Biochemist: The target is a tetratricopeptide repeat protein from Cytophagaceae, possibly a single domain of it: MNRREIILSEIKENPQNPFNYYLLAVEERSSGSITSSIEILYELKLNFPDYHPTYYTLAELLYQSDRNTEATSVAEEGIIKAKDLQLLKVSRELEQLILLND

The starting binder is a nanobody: QVQLVESGGGLVQAGDSLRLACAASGIDENILSLGWFRQAPGKEREYIARIHVIFNTPYYADSVKGRYTISRDNAKNTAYLQMNSLKPEDTANYYCAASPNISPLKDASDYEYWGQGTQVTVSS

Co-folded model of the target and the binder:
């Protein structure tokens, strides 16, 4: 059973765990399916808005795909979420991501 | 083996509604998207809508946004296309399609499995 199949099986068993959807996005990215990875991360952001790893990874992938306005918007949303959750290191990392791609 | 069977087509008048169904069998865990396309006489297949199997998130082509609704019944392995405010230009053969990818985009080539189609005819 390949890695993608294992991740999909975990999603079926634990559909409320955002980590498994995040792993699927990472798997799609590593296999070259960039558009699929972005769409999974947008779905993850919609369905699990407090799952903070989504914001950095999605914004980073959007910057790498030359979708800069969209990437900055996602990162800014992530900054708000991180501050609301008292995750100040995460907030600073997202701010730095924006500055690196300015 | 994935098999898709469309139903619900017919002859209606402009302004009417129709609900198409796509019954899927043999769906394995690797099918992640179900979609609807249509083909009017003399034209290429046109993307209409799709829905993620794992997220249940619908997507629509601009030409039908606001008039059509795609949904799924997980228990029946059935996708539905509710078509409202039908116009003569909606006349086409409607096809259900399935893909192992989460991001099949708007091209028919992104879909591996197809139904035989159901005809929708909208008279003025």
């Amino acid at each position: 059973m390949n890695r993608r199949e294992i991740i999909l099986s975990e999603i079926k068993e634990n559909p409320q765990n955002p980590f498994n959807y995040y792993l699927l996005a990472v798997e799609e990215r590593s296999s070259g399916s960039i558009t699929s990875s972005i769409e999974i991360l947008y779905e993850l952001k919609l369905n699990f808005p407090d799952y903070h790893p989504t914001y950095y990874t999605l914004a980073e992938l959007l910057y790498q795909s030359d979708r800069n306005t969209e990437a900055t918007s996602v990162a800014e949303e992530g900054i708000i979420k991180a501050k609301d959750l008292q995750l100040l290191k995460v907030s600073r990392e997202l701010e730095q991501l924006i500055l690196l791609n300015d | 083996q994935v098999q898709l069977v469309e139903s619900g087509g017919g002859l209606v008048q402009a302004g009417d509604s129709l609900r198409l169904a796509c019954a899927a069998s043999g769906i394995d865990e690797n099918i992640l998207s179900l979609g609807w396309f249509r083909q009017a006489p003399g034209k290429e297949r046109e993307y209409i809508a799709r829905i993620h199997v794992i997220f249940n998130t619908p997507y629509y082509a601009d030409s039908v946004k606001g008039r059509y609704t795609i949904s799924r019944d997980n228990a029946k392995n059935t996708a539905y296309l509710q078509m409202n405010s039908l116009k003569p230009e909606d006349t086409a053969n409607y096809y259900c399609a399935a893909s192992p990818n989460i991001s099949p985009l708007k091209d028919a080539s992104d879909y591996e499995y197809w139904g035989q189609g159901t005809q929708v005819t909208v008279s003025s």

Where does it sit?

Structural biologist: On a mostly helical surface, where the target's Leu8, Tyr21, Leu24 and Ile40 lie among basic Arg4 and Lys12 and acidic Glu28, Glu39 and Glu43. Numbering is sequential along each chain, not by an antibody scheme. All the structures and binding outcomes here are computed, with nothing measured at the bench.

Biochemist: Each trial edits the best binder so far, the parent sequence. What comes of leucine in place of Ile54 and isoleucine in place of Pro100?

Structural biologist: Ile54, in CDR2, grazes the target's Ile11, Tyr21 and Leu24, while Pro100, in CDR3, makes a backbone hydrogen bond to target Arg4. Predicted affinity is about the same, so the parent sequence stays. The variant cannot be placed reliably, leaving no contacts to interpret.

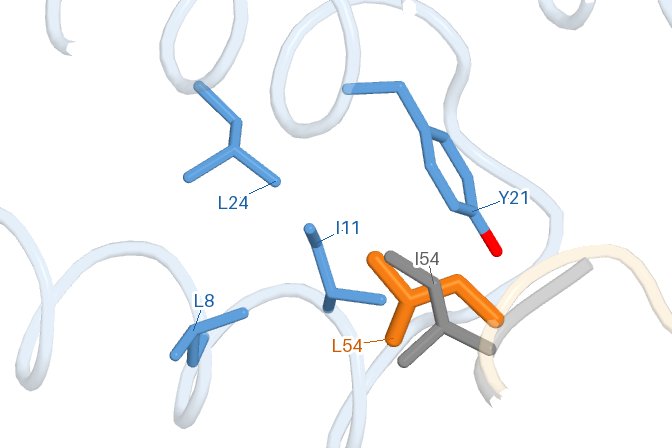
Leucine in place of Ile54, with the old side chain gray, the new one orange, and target Leu8, Ile11, Tyr21 and Leu24 blue. Throughout, dashed lines are the polar contacts of just the one model drawn; the description keeps to bonds found in a majority of the models.

Biochemist: And glycine in place of Ser103?

Structural biologist: This CDR3 serine rests against target Thr35 and Glu39, hydrogen-bonding to the latter. The edit scores level with the parent sequence and is not kept. Glycine only brushes Glu39, and binder Phe55 trades target Ile40 for Asn47. The serine hydroxyl seems dispensable.

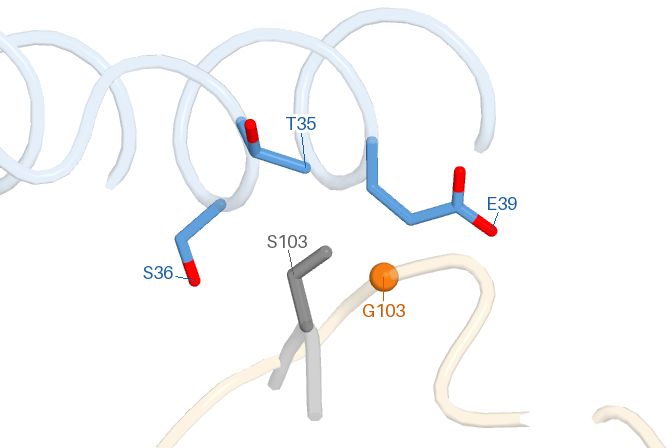
Glycine in place of Ser103, beside target Thr35, Ser36 and Glu39.

Biochemist: What about leucine in place of Pro100?

Structural biologist: The proline's contact is that backbone bond to target Arg4. Predicted binding is essentially unchanged, and proline stays. Leucine makes the same bond, plausibly because it needs no particular side chain, and contacts added elsewhere bring no evident benefit.

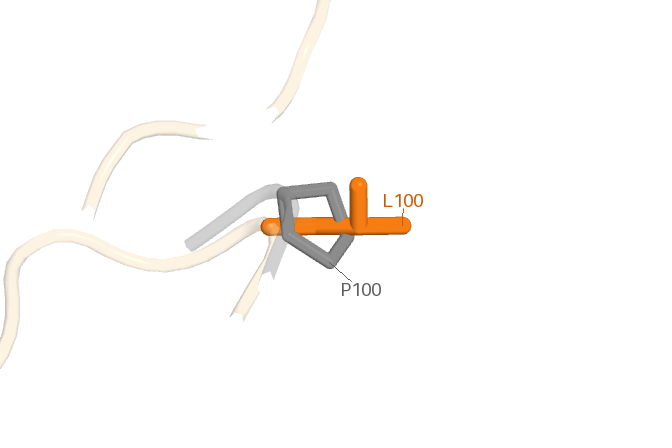
Leucine in place of Pro100, with no target residue near enough to draw.

Biochemist: How does arginine in place of Ser103 fare?

Structural biologist: It replaces the serine lying against target Thr35 and Glu39, and is predicted to weaken binding, so it is dropped. No dependable pose emerges. Arginine could in principle pair with the glutamate, but there may be too little room for it.

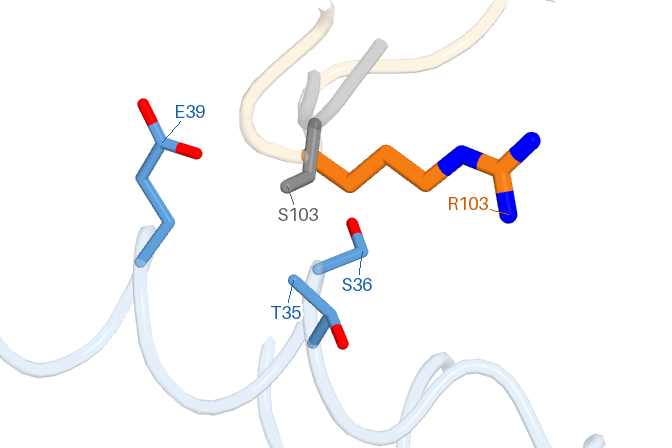
Arginine in place of Ser103, overlaid on the parent pose near target Thr35, Ser36 and Glu39.

Biochemist: Asparagine in place of His52, with histidine in place of Asn101?

Structural biologist: His52, in CDR2, hydrogen-bonds to target Glu39 and leans on Glu39 and Glu43. Asn101, in CDR3, has no steady partner. Predicted affinity is higher, and both edits enter the parent sequence. Asn52 only skims those glutamates and His101 skims target Ser36, which binder Ile102 now packs against. These light contacts hardly explain the gain, and neither edit can be credited alone.

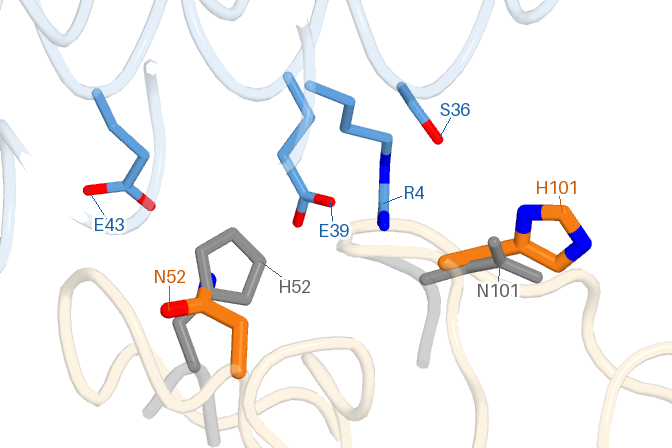
Asparagine in place of His52 and histidine in place of Asn101, with target Arg4, Ser36, Glu39 and Glu43.

Biochemist: What does glycine in place of Arg50 do?

Structural biologist: Arg50, in CDR2, forms a salt bridge with target Glu39. The result is a predicted loss, so arginine stays. The variant's pose is uncertain, but glycine cannot supply a positive charge, which suggests that the pairing helps anchor the binder.

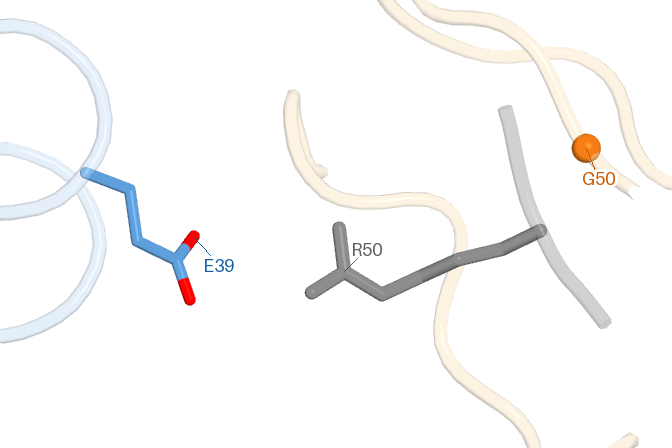
Glycine in place of Arg50, near target Glu39.

Biochemist: Suppose leucine in place of Ile54 comes together with glycine in place of Ser103.

Structural biologist: Ile54 now lies against target Tyr21, and Ser103 against target Thr35, Ser36 and Glu39, still hydrogen-bonded to Glu39. The pair scores above the parent sequence and is carried forward. Leu54 lightly touches target Leu8, Ile11, Tyr21 and Leu24, and Gly103 just reaches the serine's former partners. Hydrogen bonds appear from binder Asn52 to target Glu43, His101 to target Glu28, and the Ile102 backbone to target Ser36, so the loops may settle better. Glycine alone makes no difference in the starting design, so the gain may depend on Leu54 or on the edits already adopted.

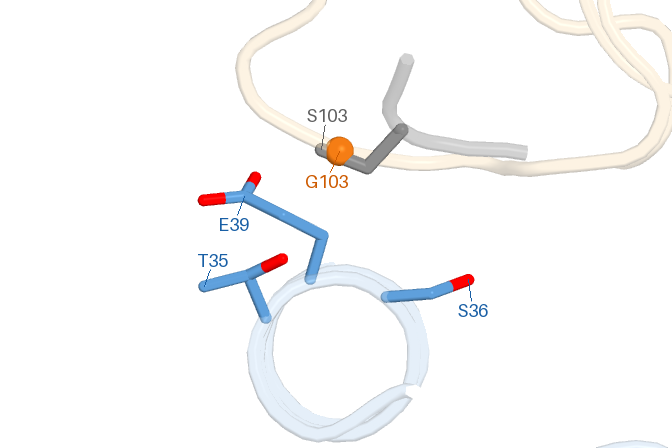
Glycine in place of Ser103, with target Thr35, Ser36 and Glu39.

Biochemist: What of aspartate in place of Asn30 and tyrosine in place of Thr57?

Structural biologist: Asn30, in CDR1, hydrogen-bonds to target Arg4, and Thr57, in CDR2, both touches and hydrogen-bonds to target Glu43. Predicted affinity is lower, and neither edit is kept. Asp30 meets target Leu8 and Tyr57 meets target Glu43 and Leu46, but those hydrogen bonds vanish, as does the one from His101 to target Glu28. Packing probably fails to repay the lost polar contacts.

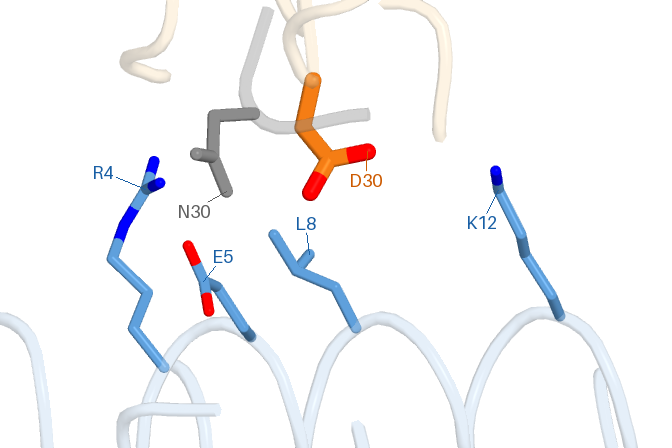
Aspartate in place of Asn30, among target Arg4, Glu5, Leu8 and Lys12.

Biochemist: And aspartate in place of Glu29, plus glutamine in place of Pro100?

Structural biologist: Glu29, in CDR1, has a salt bridge to target Lys12, and Pro100 its backbone bond to target Arg4. The prediction hardly moves, so the parent sequence stands. Both interactions survive, which may be why, although Gly103 adds a backbone bond to target Thr35.

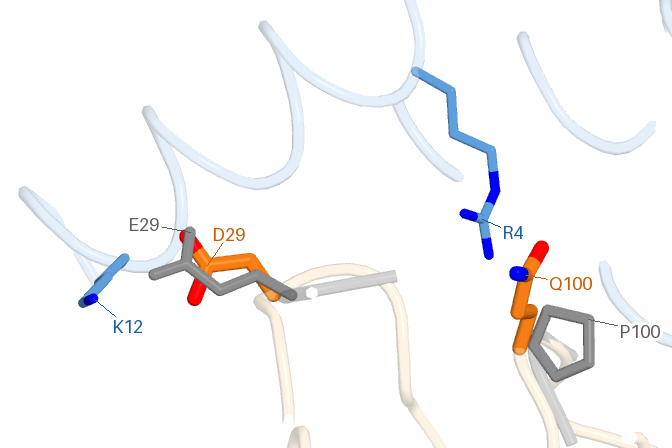
Aspartate in place of Glu29 and glutamine in place of Pro100, with target Arg4 and Lys12.

Biochemist: Aspartate in place of Glu29 by itself?

Structural biologist: Again the old partner is target Lys12, and again the variant scores about the same and is set aside. Aspartate keeps the bridge and packs against the lysine, while His101 loses its bond to target Glu28. Either length of acid apparently serves.

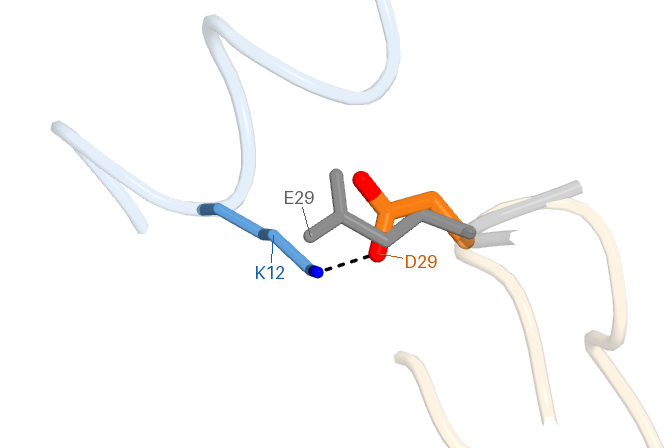
Aspartate in place of Glu29, next to target Lys12.

Biochemist: What happens with phenylalanine in place of Leu54 and tyrosine in place of Phe55?

Structural biologist: Leu54 skims the target's hydrophobic patch around Leu24, and its CDR2 neighbor Phe55 nestles against target Tyr21, Glu43, Asn47 and Phe48. The predicted loss is large, and both edits are discarded. With no trustworthy pose, I can only infer that the extra ring, the added hydroxyl or both crowd this largely nonpolar surface.

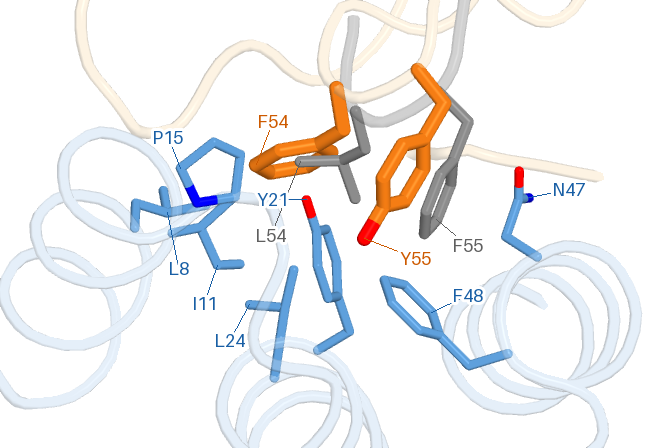
Phenylalanine in place of Leu54 and tyrosine in place of Phe55, overlaid on the parent pose near target Leu8, Ile11, Tyr21, Leu24, Asn47 and Phe48.

Biochemist: And leucine in place of Ile102?

Structural biologist: Ile102, in CDR3, makes a backbone hydrogen bond to target Ser36 and sits against target Glu39 and Ile40. Predicted affinity is far higher, so leucine joins the parent sequence. It keeps those contacts and also packs against Ser36. Elsewhere, Asn52 gains a hydrogen bond to target Glu39, Tyr59 rests on that glutamate, and Leu54 settles onto target Leu24. Leucine is the same size as isoleucine but branches farther from the backbone, which likely lets the binder seat more closely.

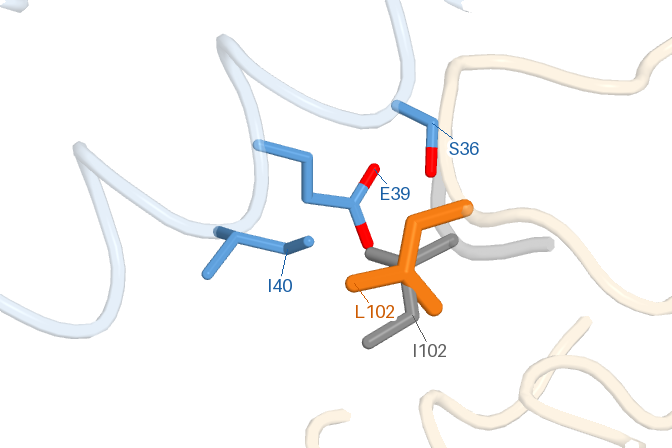
Leucine in place of Ile102, with target Ser36, Glu39 and Ile40.

Biochemist: How about phenylalanine in place of Gly103?

Structural biologist: The glycine now has a backbone hydrogen bond to target Glu39. The variant scores far below the parent sequence and is dropped. Its placement is unresolved, but together with the arginine result, this suggests that bulky side chains do not fit here.

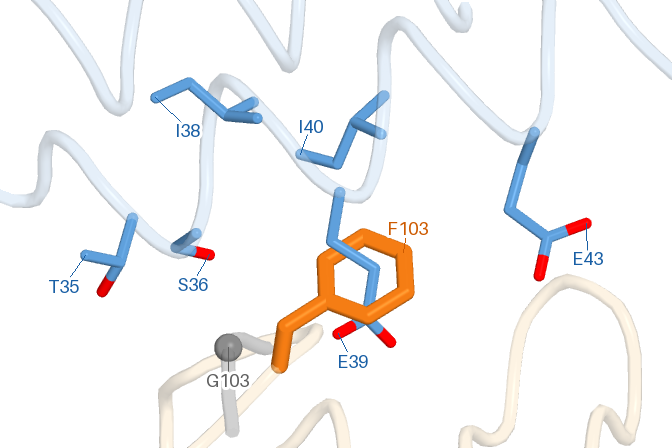
Phenylalanine in place of Gly103, overlaid on the parent pose near target Thr35, Ser36, Ile38, Glu39, Ile40 and Glu43.

Biochemist: Arginine in place of Tyr59?

Structural biologist: Tyr59, in CDR2, hydrogen-bonds to target Glu39 and Glu43 and rests on Glu39. Predicted affinity holds roughly steady, and tyrosine stays. Arginine only grazes Glu43, and the bonds from Asn52 to target Glu39 and His101 to target Ser33 disappear. Its charge near the acids may compensate, as may new packing of Leu54 on target Ile40.

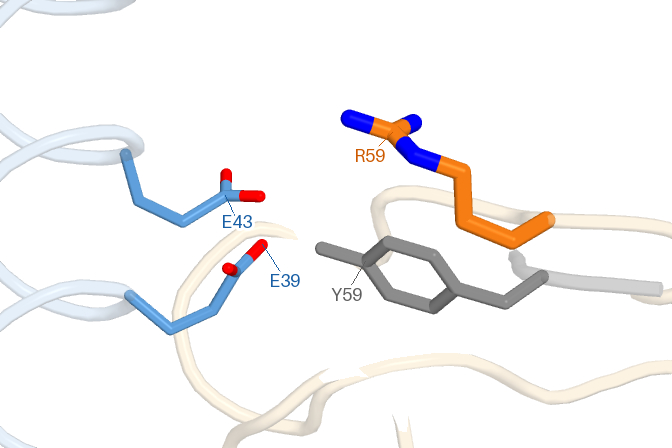
Arginine in place of Tyr59, beside target Glu39 and Glu43.

Biochemist: What follows from arginine in place of Leu32 and phenylalanine in place of Tyr59?

Structural biologist: Leu32, in CDR1, lightly contacts target Arg4, Leu8, Leu24 and Glu28, while Tyr59 bonds to target Glu39 and Glu43. The pair is predicted to weaken binding greatly and is not adopted. The binder shifts, with Arg32 close to target Arg4 and Phe59 against target Leu46, and Arg50 loses its salt bridge. Charge repulsion and the missing hydroxyl are both plausible causes, which this trial cannot separate.

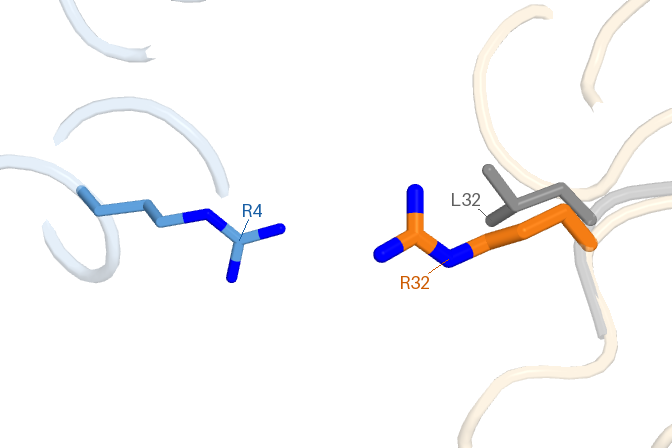
Arginine in place of Leu32 near target Arg4, with the parent binder overlaid on the new pose.

Biochemist: And glutamine in place of Glu29, with histidine in place of Asn30?

Structural biologist: Glu29 by now only brushes target Leu8 and Lys12, and Asn30 has a backbone hydrogen bond to target Arg4. This is a predicted gain, and both edits are kept. Gln29 packs against target Leu8 and Ser9, His30 retains the backbone bond, and binder Asp28 forms a salt bridge with target Lys12. The pair may let CDR1 pack better while a neighboring acid serves the lysine.

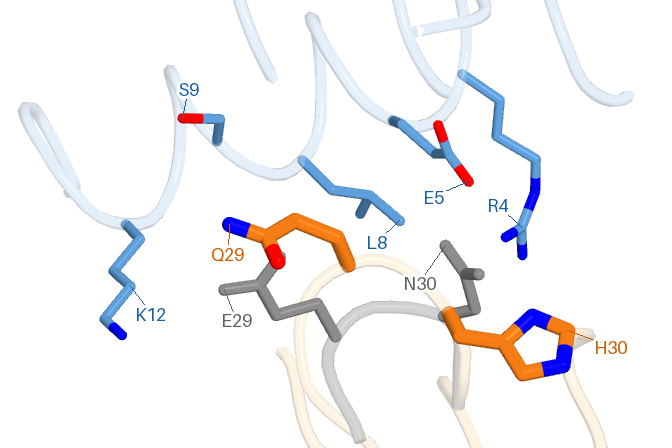
Glutamine in place of Glu29 and histidine in place of Asn30, with target Arg4, Glu5, Leu8, Ser9 and Lys12.

Biochemist: What about proline in place of Thr57 and arginine in place of Tyr59?

Structural biologist: Thr57 hydrogen-bonds to target Glu43, and Tyr59 to target Glu39. Predicted affinity is far lower, so the parent sequence stands. No reliable pose is found. Since Arg59 alone is tolerated in an earlier parent sequence, suspicion falls on proline, which lacks the hydroxyl and constrains the backbone, though the combination could be responsible.

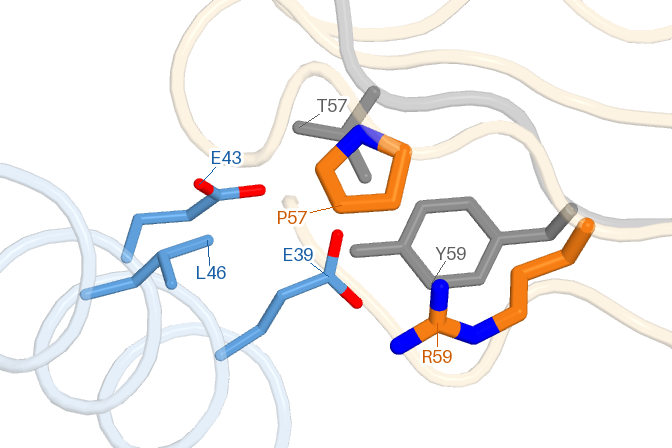
Proline in place of Thr57 and arginine in place of Tyr59, overlaid on the parent pose near target Glu39, Glu43 and Leu46.

Biochemist: Which design comes out best overall?

Structural biologist: The one carrying Gln29, His30, Asn52, Leu54, His101, Leu102 and Gly103. It scores far above the start, with a confidently predicted interface: QVQLVESGGGLVQAGDSLRLACAASGIDQHILSLGWFRQAPGKEREYIARINVLFNTPYYADSVKGRYTISRDNAKNTAYLQMNSLKPEDTANYYCAASPHLGPLKDASDYEYWGQGTQVTVSS

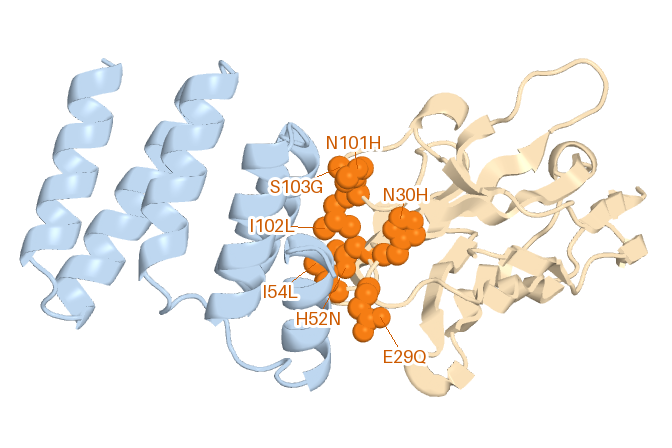
The final complex, with the target pale blue, the binder pale orange and side chains that differ from the start as orange spheres.

Biochemist: So what does this target want from a binder?

Structural biologist: The predictions favor a positive charge and hydrogen-bond donors facing target Glu39 and Glu43, supplied by the binder's Arg50, Asn52, Thr57 and Tyr59. They favor nonpolar Leu54 and Phe55 around target Tyr21. In CDR3, leucine at 102, against target Ser36, Glu39 and Ile40, gives the clearest predicted gain from a single edit. It is flanked by polar His101, which bonds to target Glu28 and Ser33, and by a small residue at 103. In CDR1, acidic Asp28 pairs with target Lys12 and neutral Gln29 covers target Leu8 and Ser9. Binder positions 30 and 100 hold target Arg4 through backbone bonds, and 100 tolerates several side chains.

The predictions disfavor bulk at binder position 103 and removal of Arg50. From paired edits only, they also caution against larger aromatics at 54 and 55, tyrosine or proline at 57, aspartate at 30, phenylalanine at 59, and a positive charge at 32 beside the target's Arg4.